Researcher: A histidine sits on a strand of the target, a DUF3846 domain-containing protein, among hydrophobic and acidic residues. The binder facing it is an antibody Fv.

Target sequence: MKLYEVGCIVKDVQPKNGEKISLEEAQALVDGYVELVHLNDDNILLCDEEGLLKHKPINTLATIQARGLGWKGSYLVGSVLFLKDKEF

Starting Fv: VH: QVQLVQSGAEVKKPGASVKVSCKAFGYKFTRYDLHWVRQAPGQGLEWVGWINPRFAFIRYAQKFQGRVTMTRDTSISTAYMELSRLRSDDTAVYYCARGDPNYRHTLDSWGQGTMVTVSS VL: DIQMTQSPSSVSASVGDRVTIACQASQYIYILLNWYQQRPGKAPQLLIYAASNLQSGVPSRFSGSGSGTDFTLTINSLQPEDFATYYCQQGLSSPPTFGGGTKLEIK

Predicted structure:
């Protein structure tokens, strides 16, 4: 799974306990309460559900990645975790 | 094509519980969040909460925290909302509605509603 | 919670009229504003999402505009089926919250 940070930074992330990331781990990575966005059959993303309220900066690279996977929304803000459906 | 079909009307006494069902047709149930919204007679719309059917990830409105439980059975594409310790001011039509994954909290399809009447 | 204020609470109009309904958010919500129509005895139906986008199947006489805190729904050339209650709803934050509604009645 990959964490997209503001400023075009992409990190590989491994869950602590096997192949599935916990809610607590995901919330620490996105720095907020997690919102889940369905992208396509196999892919989801997790982001801060209050990112826009907190005025987090636009994550351009995450927005491009999400759209490449079928998302049709405007833009994503803050840190965004991309993963397979089975990894959560 | 998309259709949400809810269970029938319920009459309950104060202190009881009610469980409303919502069966989804015409789409992949696990790909969309499901919301619950209620409307007291002659009143506006009030959000109760939502569930992500794939992972059972849940948010409740604070007003209902501790009294509402949202669940689902993905094998029959059905969501449930249970409200406990009913009061007369819980009398309302309860709607399920599908959330759009592209547009935050956009409720693009609604069930027909379930009237829940709480009276002594 | 973000408070949504609709005005007017009711309006009387005739078939063929133009009606404008206002919705104001208590804080900045970008364009994350939806409009719903509820006919008497029926479930609400999505009309407009993201302030200005018509939901599939909604007649072009409906339009939405606005951003930030101030939004409008406009209905051009009212038809008999348009007499209903209209709700705005912010989609920015949890809980999503609704305006108090605007009842559109036949004059």
């Amino acid at each position: 799974m990959k964490l997209y940070e503001v400023g075009c930074i992409v990190k590989d992330v491994q869950p602590k306990n096997g192949e599935k990331i916990s809610l607590e781990e995901a919330q620490a990575l996105v720095d907020g309460y997690v919102e889940l966005v369905h992208l396509n059959d196999d892919n989801i993303l997790l982001c801060d559900e209050e990112g826009l309220l907190k005025h987090k900066p636009i994550n351009t690279l995450a927005t491009i990645q999400a759209r490449g996977l079928g998302w049709k929304g405007s833009y994503l803000v803050g840190s965004v975790l991309f993963l397979k459906d089975k990894e959560f | 094509q998309v259709q949400l079909v809810q269970s029938g009307a319920e009459v309950k006494k104060p202190g009881a519980s009610v469980k409303v069902s919502c069966k989804a047709f015409g789409y992949k149930f696990t790909r969309y969040d499901l919301h619950w919204v209620r409307q007291a007679p002659g009143q506006g719309l009030e959000w109760v909460g939502w569930i992500n059917p794939r992972f059972a990830f849940i948010r409740y409105a604070q007003k209902f925290q501790g009294r509402v439980t949202m669940t689902r059975d993905t094998s029959i594409s059905t969501a449930y909302m249970e409200l406990s310790r009913l009061r007369s001011d819980d009398t309302a039509v309860y709607y399920c509605a599908r959330g759009d994954p592209n547009y935050r909290h956009t409720l693009d399809s609604w069930g027909q509603g379930t009237m829940v009447t709480v009276s002594s | 919670d973000i408070q949504m204020t609709q005005s007017p609470s009711s309006v009387s109009a005739s078939v063929g009229d133009r009606v404008t309904i206002a919705c104001q958010a208590s804080q900045y919500i970008y364009i994350l504003l939806n409009w719903y129509q509820q006919r008497p005895g029926k479930a609400p139906q999505l009309l407009i999402y993201a302030a200005s986008n018509l939901q599939s199947g909604v007649p072009s006489r409906f339009s939405g505009s606005g951003s930030g805190t101030d939004f409008t729904l406009t209905i051009n050339s009212l038809q008999p089926e348009d007499f209903a209650t209209y709700y705005c709803q912010q989609g920015l934050s949890s809980p999503p919250t609704f305006g108090g509604g605007t009842k559109l009645e036949i004059k």

Modeller: That histidine is H38. All structures and outcomes here are computed predictions, with no binding measurements behind them. Binder residues carry HC or LC for heavy or light chain, and unprefixed residues are the target's. Numbering runs sequentially along each chain, without an antibody scheme.

Researcher: The HC R31E mutant and the starting design bind about equally. True or false?

Modeller: False; predicted binding is far worse. HC R31, in CDR-H1, lies against N40 and forms a salt bridge with D41. The mutant has no reliable pose, but glutamate plausibly turns that attraction into repulsion.

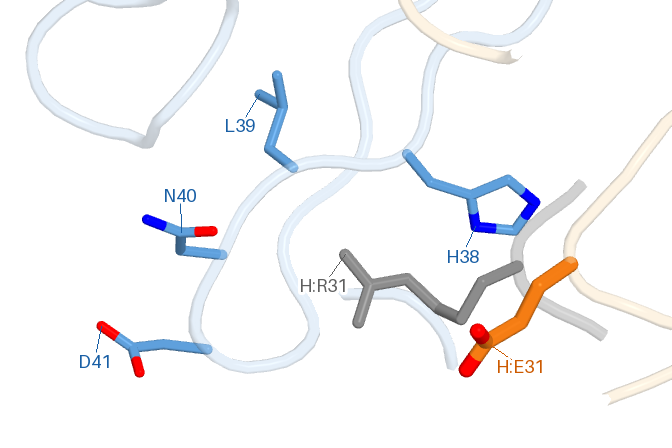
HC R31E, with the old side chain gray, the new one orange, and target H38, N40 and D41 blue. Throughout, dashed lines are the polar contacts of just the one model drawn; the description keeps to bonds found in a majority of the models.

Researcher: Would HC R31S be preferred over the incumbent, the best design so far?

Modeller: No, the incumbent is predicted to bind better. Serine only grazes H38 and D41, and the salt bridge disappears. It adds no negative charge, which may explain why it costs less than glutamate.

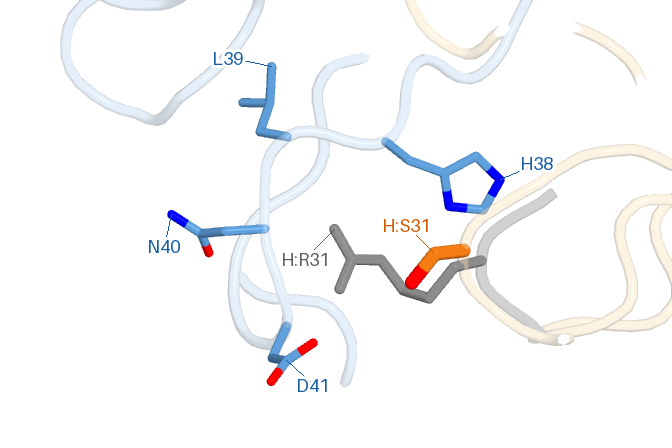
HC R31S beside target H38, N40 and D41.

Researcher: Can I order HC Y32L + LC Y30F + LC L32N without worrying about losing binding?

Modeller: No, binding is expected to drop. In CDR-L1, LC Y30 rests on L52 and hydrogen-bonds to its backbone, and phenylalanine lacks the hydroxyl for that. HC Y32 and LC L32 only brush H38 and L52, respectively. The mutant's placement is uncertain, and no single mutation can be blamed.

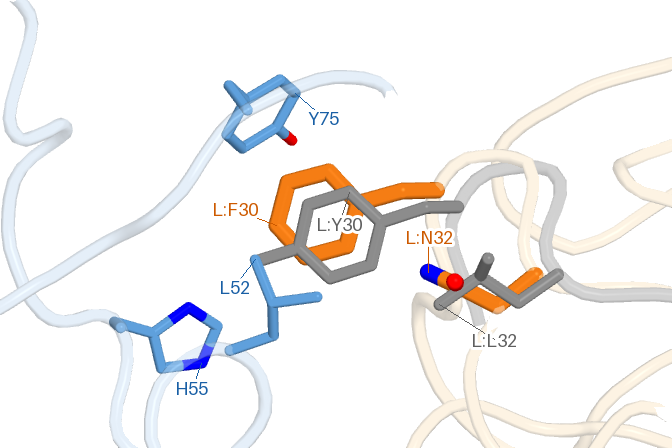
LC Y30F + LC L32N near target L52, H55 and Y75.

Researcher: HC T30E and the incumbent bind about equally. True or false?

Modeller: True, as modelled. Threonine and glutamate both make only glancing contact with H38, so this CDR-H1 position seems to tolerate a charge that its neighbour does not.

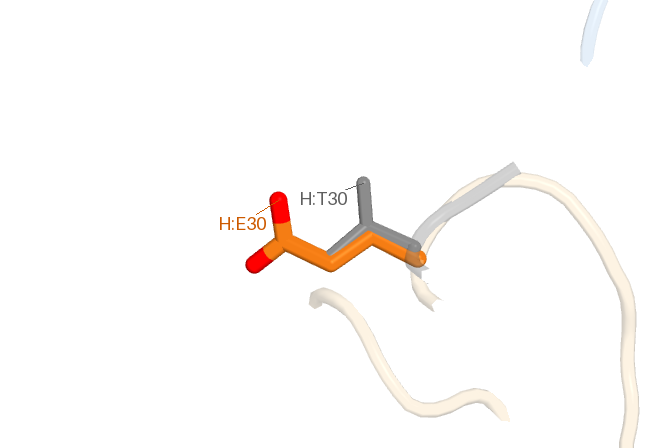
HC T30E, with no target residue close enough to draw.

Researcher: Would HC R104P be preferred for engaging the target?

Modeller: No, the incumbent's predicted binding is far better. HC R104, in CDR-H3, pairs with acidic E35 and hydrogen-bonds to the E49 backbone. Proline can do neither and may distort the loop, though no dependable pose shows this.

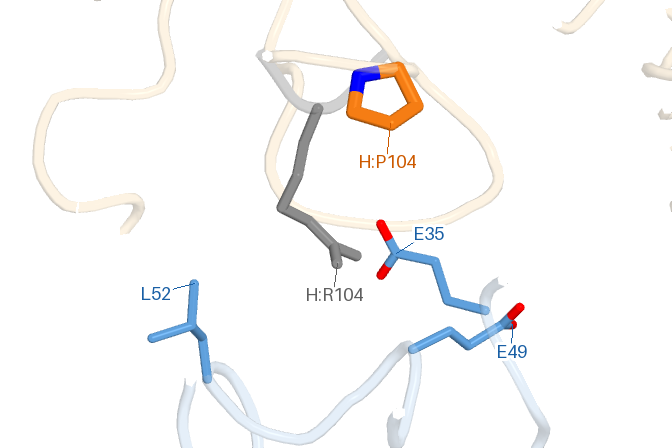
HC R104P laid onto the earlier design's pose, with target E35, E49 and L52.

Researcher: Can I safely order HC Y32N + HC R59F?

Modeller: No, predicted binding falls. HC R59, in CDR-H2, forms a salt bridge with E49 that phenylalanine cannot replace. That is a plausible cause, but the pose is unresolved and HC Y32N may contribute.

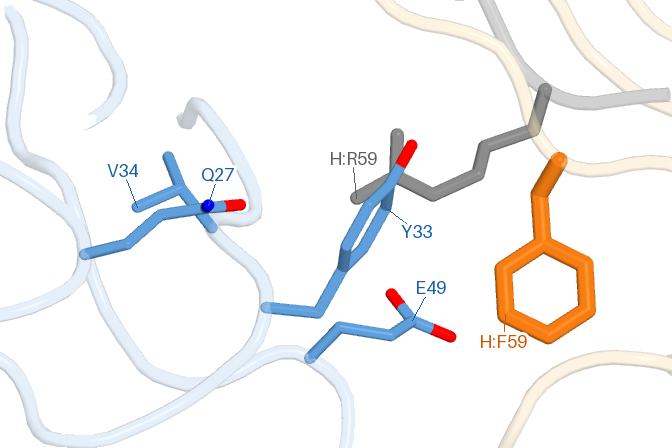
HC R59F near target Y33, V34 and E49.

Researcher: HC R31K + HC N102W binds about as well as the incumbent. True or false?

Modeller: False; it is predicted to bind far worse, with no clear placement. Lysine keeps the charge that faces D41. In CDR-H3, HC N102 hydrogen-bonds to the K72 backbone, and tryptophan may fit poorly there, but the two effects are not separated.

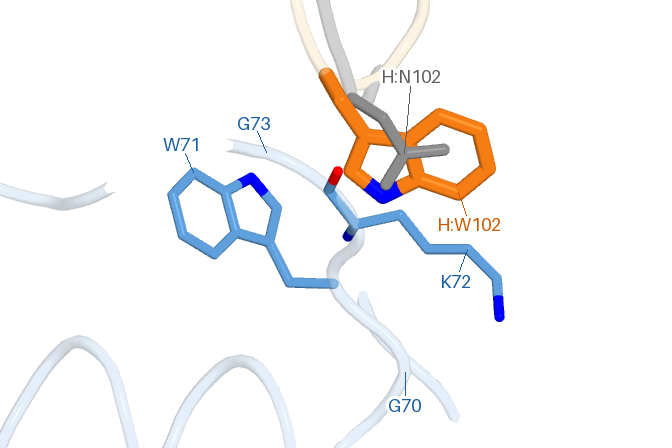
HC N102W beside target W71 and K72.

Researcher: Would HC F55M + HC N102Y + LC Y30D be preferred?

Modeller: No, computed binding is much weaker. HC F55, in CDR-H2, nestles among L36, I44, D85 and F88, a largely hydrophobic patch suited to its ring. This mutant gives up that ring and the side chains bonding to the K72 and L52 backbones. Its own contacts are uncertain.

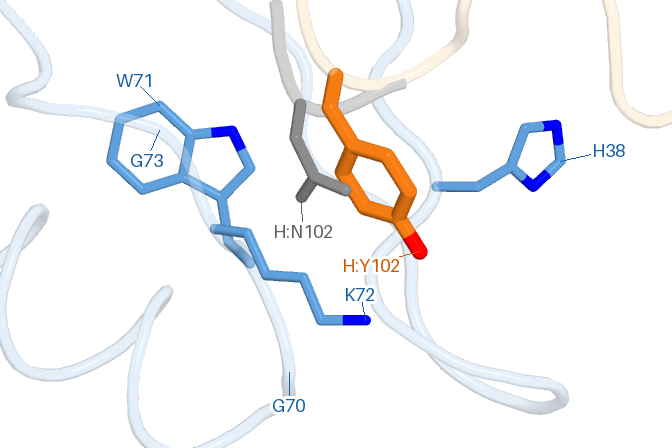
HC N102Y with target H38, W71 and K72.

Researcher: Can I order HC R31H + HC N102Y without risking binding?

Modeller: No, a large drop is predicted. Histidine is shorter than arginine and mostly uncharged, so probably a poor partner for D41, while tyrosine replaces the amide bonded to K72. There is no trustworthy pose to show which matters.

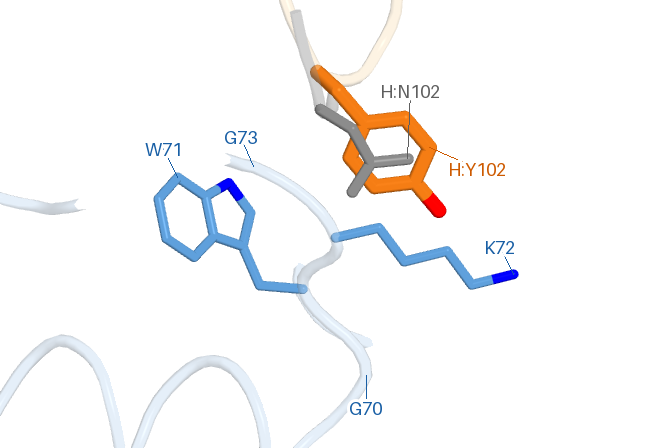
HC N102Y beside target G70 through G73.

Researcher: HC F57V + LC L92I and the incumbent bind about equally. True or false?

Modeller: False; the mutant is predicted to bind better and becomes the incumbent. In CDR-H2, HC F57 leans on L23, whereas valine meets F88. In CDR-L3, LC I92 keeps leucine's contacts with L52 and L53. Elsewhere, HC R54 gains packing against H38, the HC I58 backbone bonds to Y33, and HC R59 pairs with E50, while HC R31 loses its D41 salt bridge. The interface appears to resettle, and neither mutation earns sole credit.

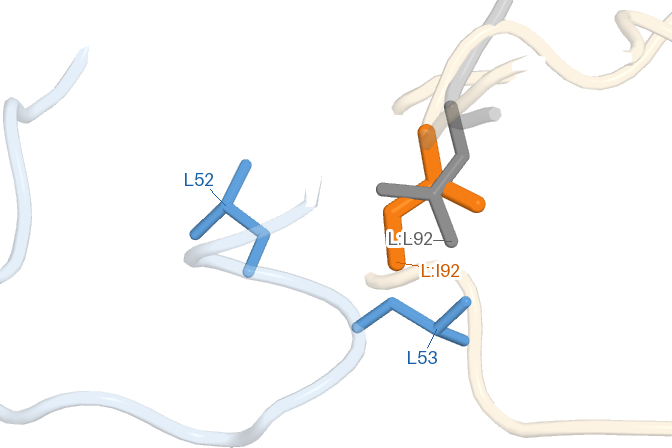
LC L92I beside target L52 and L53.

Researcher: Would HC R31Y + HC N102V + HC R104N be preferred over this incumbent?

Modeller: No, it is modelled as binding far worse and cannot be placed reliably. The original side chains contact H38, the K72 backbone and E35, respectively. Losing the E35 salt bridge would fit the proline result, though three things change at once.

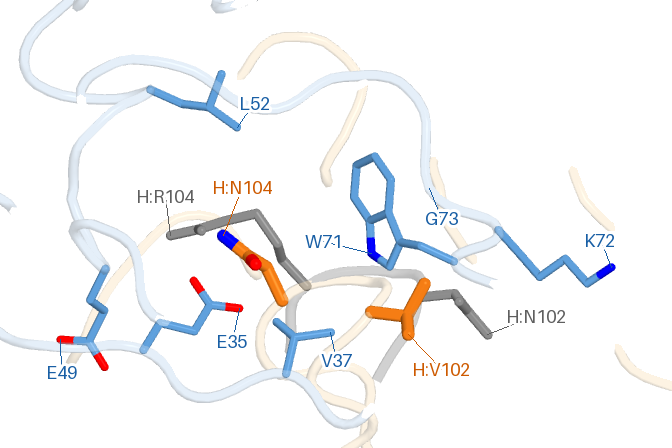
HC N102V + HC R104N with target E35, E49 and K72.

Researcher: Can I order HC N52T + LC S94K without losing binding?

Modeller: No, binding is expected to weaken. In CDR-H2, HC N52 skims L36 and H38, while threonine holds no consistent contact. In CDR-L3, LC K94 trades serine's hydrogen bonds with E49 for a salt bridge. HC R54 gains bonds to the D85 and F88 backbones, but it and HC T30 lose contacts with H38, and HC F55 leaves I44. Those losses may outweigh the gains.

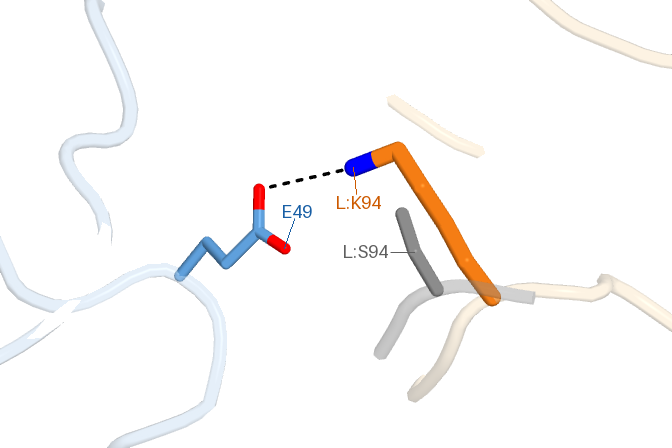
LC S94K beside target E49.

Researcher: HC N102Y alone binds about as well as the incumbent. True or false?

Modeller: True, they are predicted to be about equal, and the incumbent stays. Tyrosine loses the K72 backbone bond but lies against both W71 and K72, apparently an even exchange.

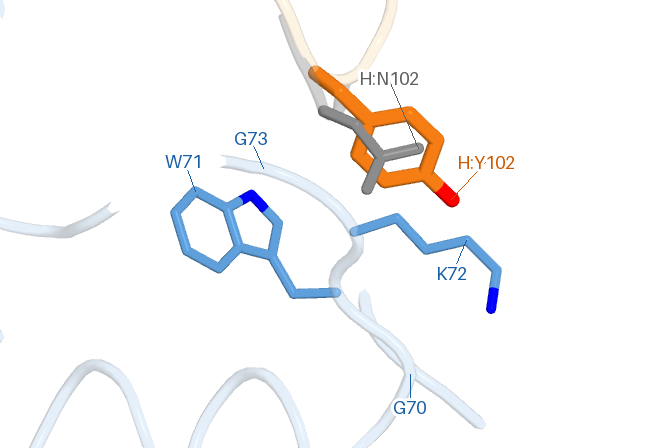
HC N102Y with target W71 and K72.

Researcher: Would HC Y103V + HC R104K be preferred?

Modeller: No, the prediction favors the incumbent. Lysine retains the E35 salt bridge and E49 backbone bond, but valine loses the bond from HC Y103 to the K72 backbone. HC T30 and HC R54 also lose H38 contacts. Preserving charge in CDR-H3 seems insufficient here.

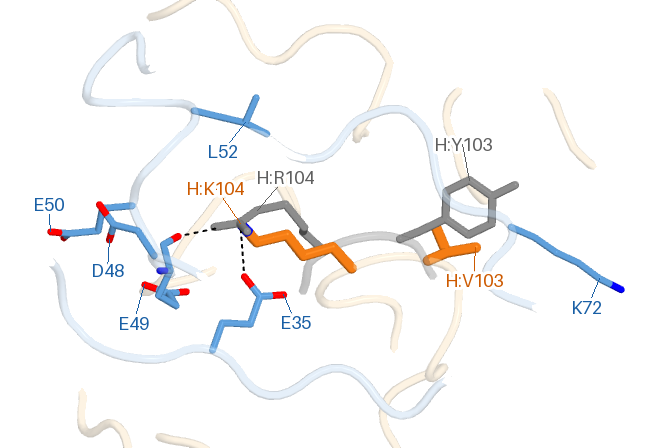
HC Y103V + HC R104K near target E35, E49 and K72.

Researcher: Can I order HC V57M without worrying about binding?

Modeller: Yes, binding is predicted to improve, making this the incumbent. Methionine keeps F88 and also reaches L36, and HC R104 gains packing against E35, although contacts with Y33 and E50 are lost nearby. A longer, flexible hydrophobic side chain probably fills this patch better than valine.

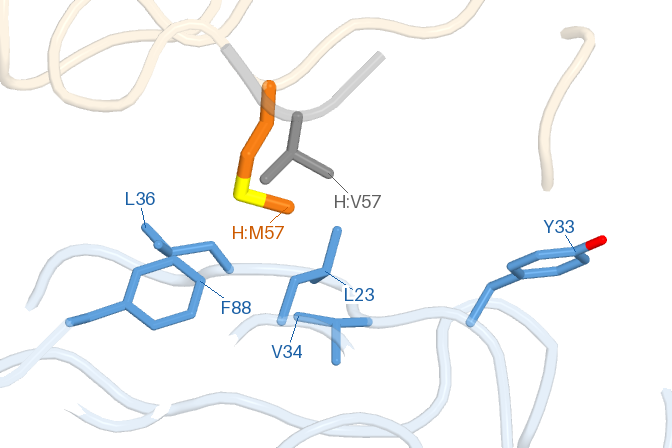
HC V57M among target L23, L36 and F88.

Researcher: HC R31K + HC N52D + LC S93A and the incumbent bind about equally. True or false?

Modeller: False; predicted binding improves, and all three carry forward. HC R31 contacts D41, whereas lysine rests on H38 and forms a salt bridge with D42. HC D52 keeps asparagine's hydrogen bond to H38, and LC A93 touches L53 more lightly than serine. The new charge pair may help, but its contribution is not isolated.

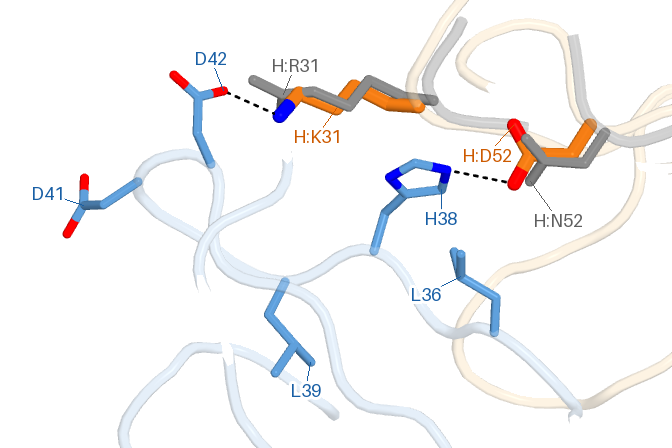
HC R31K + HC N52D with target H38, D41 and D42.

Researcher: Would HC N102Y + LC I92L be preferred?

Modeller: No, the incumbent is predicted to bind far better. Tyrosine shifts the backbone bond from K72 to G70 and adds W71 packing, while HC Y103 leaves G73. LC L92 still meets L52 and L53. These contacts do not explain so large a drop, especially as HC N102Y is neutral in an earlier background.

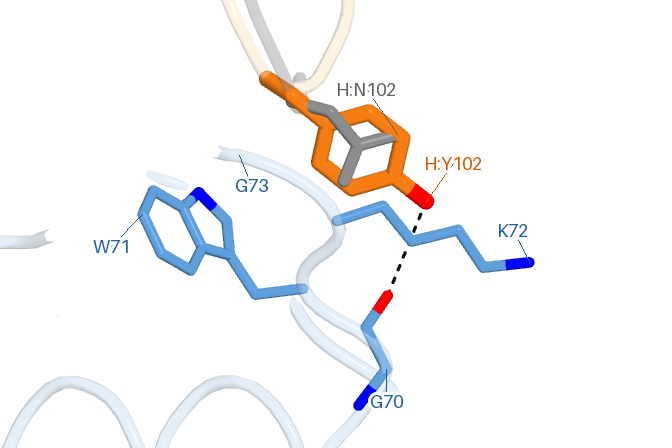
HC N102Y near target G70, W71 and K72.

Researcher: Can I safely order HC R54K + HC N102Y + HC Y103W?

Modeller: No, computed binding falls sharply. In CDR-H2, HC K54 keeps arginine's H38 contact and D85 salt bridge, and HC Y102 again bonds to G70. HC W103 gives up G73 and scarcely reaches S74, and HC T30 loses its H38 bond. Two enlarged neighbours may crowd this target loop, though the lysine could also matter.

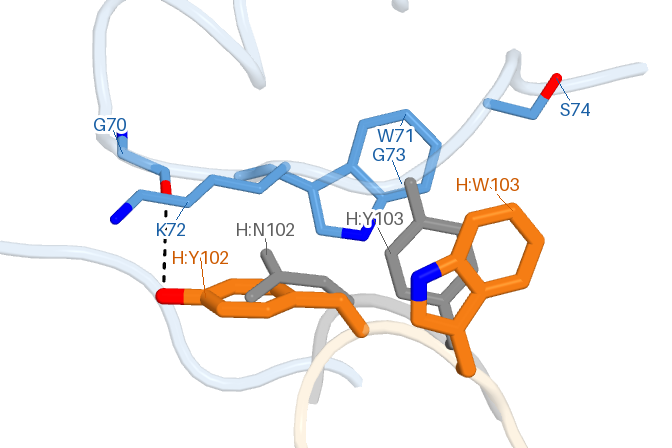
HC N102Y + HC Y103W beside target G70 through S74.

Researcher: Which design is best overall?

Modeller: The one carrying HC R31K + HC N52D + HC F57M + LC L92I + LC S93A. It is predicted to bind far better than the start, with a confidently modelled interface.

Final Fv: VH: QVQLVQSGAEVKKPGASVKVSCKAFGYKFTKYDLHWVRQAPGQGLEWVGWIDPRFAMIRYAQKFQGRVTMTRDTSISTAYMELSRLRSDDTAVYYCARGDPNYRHTLDSWGQGTMVTVSS VL: DIQMTQSPSSVSASVGDRVTIACQASQYIYILLNWYQQRPGKAPQLLIYAASNLQSGVPSRFSGSGSGTDFTLTINSLQPEDFATYYCQQGIASPPTFGGGTKLEIK

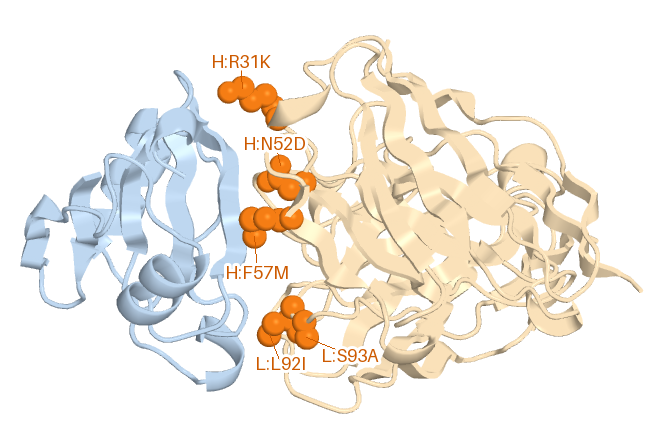
The final complex, target pale blue and binder pale orange, with side chains that differ from the start as orange spheres.

Researcher: What does this target want from a binder?

Modeller: The predictions favor hydrophobic packing surrounded by positive charge. HC F55 and HC M57 cover the patch around L36 and F88, while LC I92 covers L52 and L53. LC Y30 adds a ring against L52 and hydrogen bonds to its backbone and to H55. Basic HC K31, HC R54, HC R59 and HC R104 pair with D42, D85, E49 and E35, respectively. H38 hydrogen-bonds with HC D52 and the HC T30 backbone, and HC N102 and HC Y103 fit against K72 and G73.

The clearest things to avoid are glutamate or serine at HC 31 and proline at HC 104. Less certainly, since the evidence comes from combined mutations, the predictions favor keeping the aromatic contacts intact and being wary of enlarging HC 102 alongside other changes.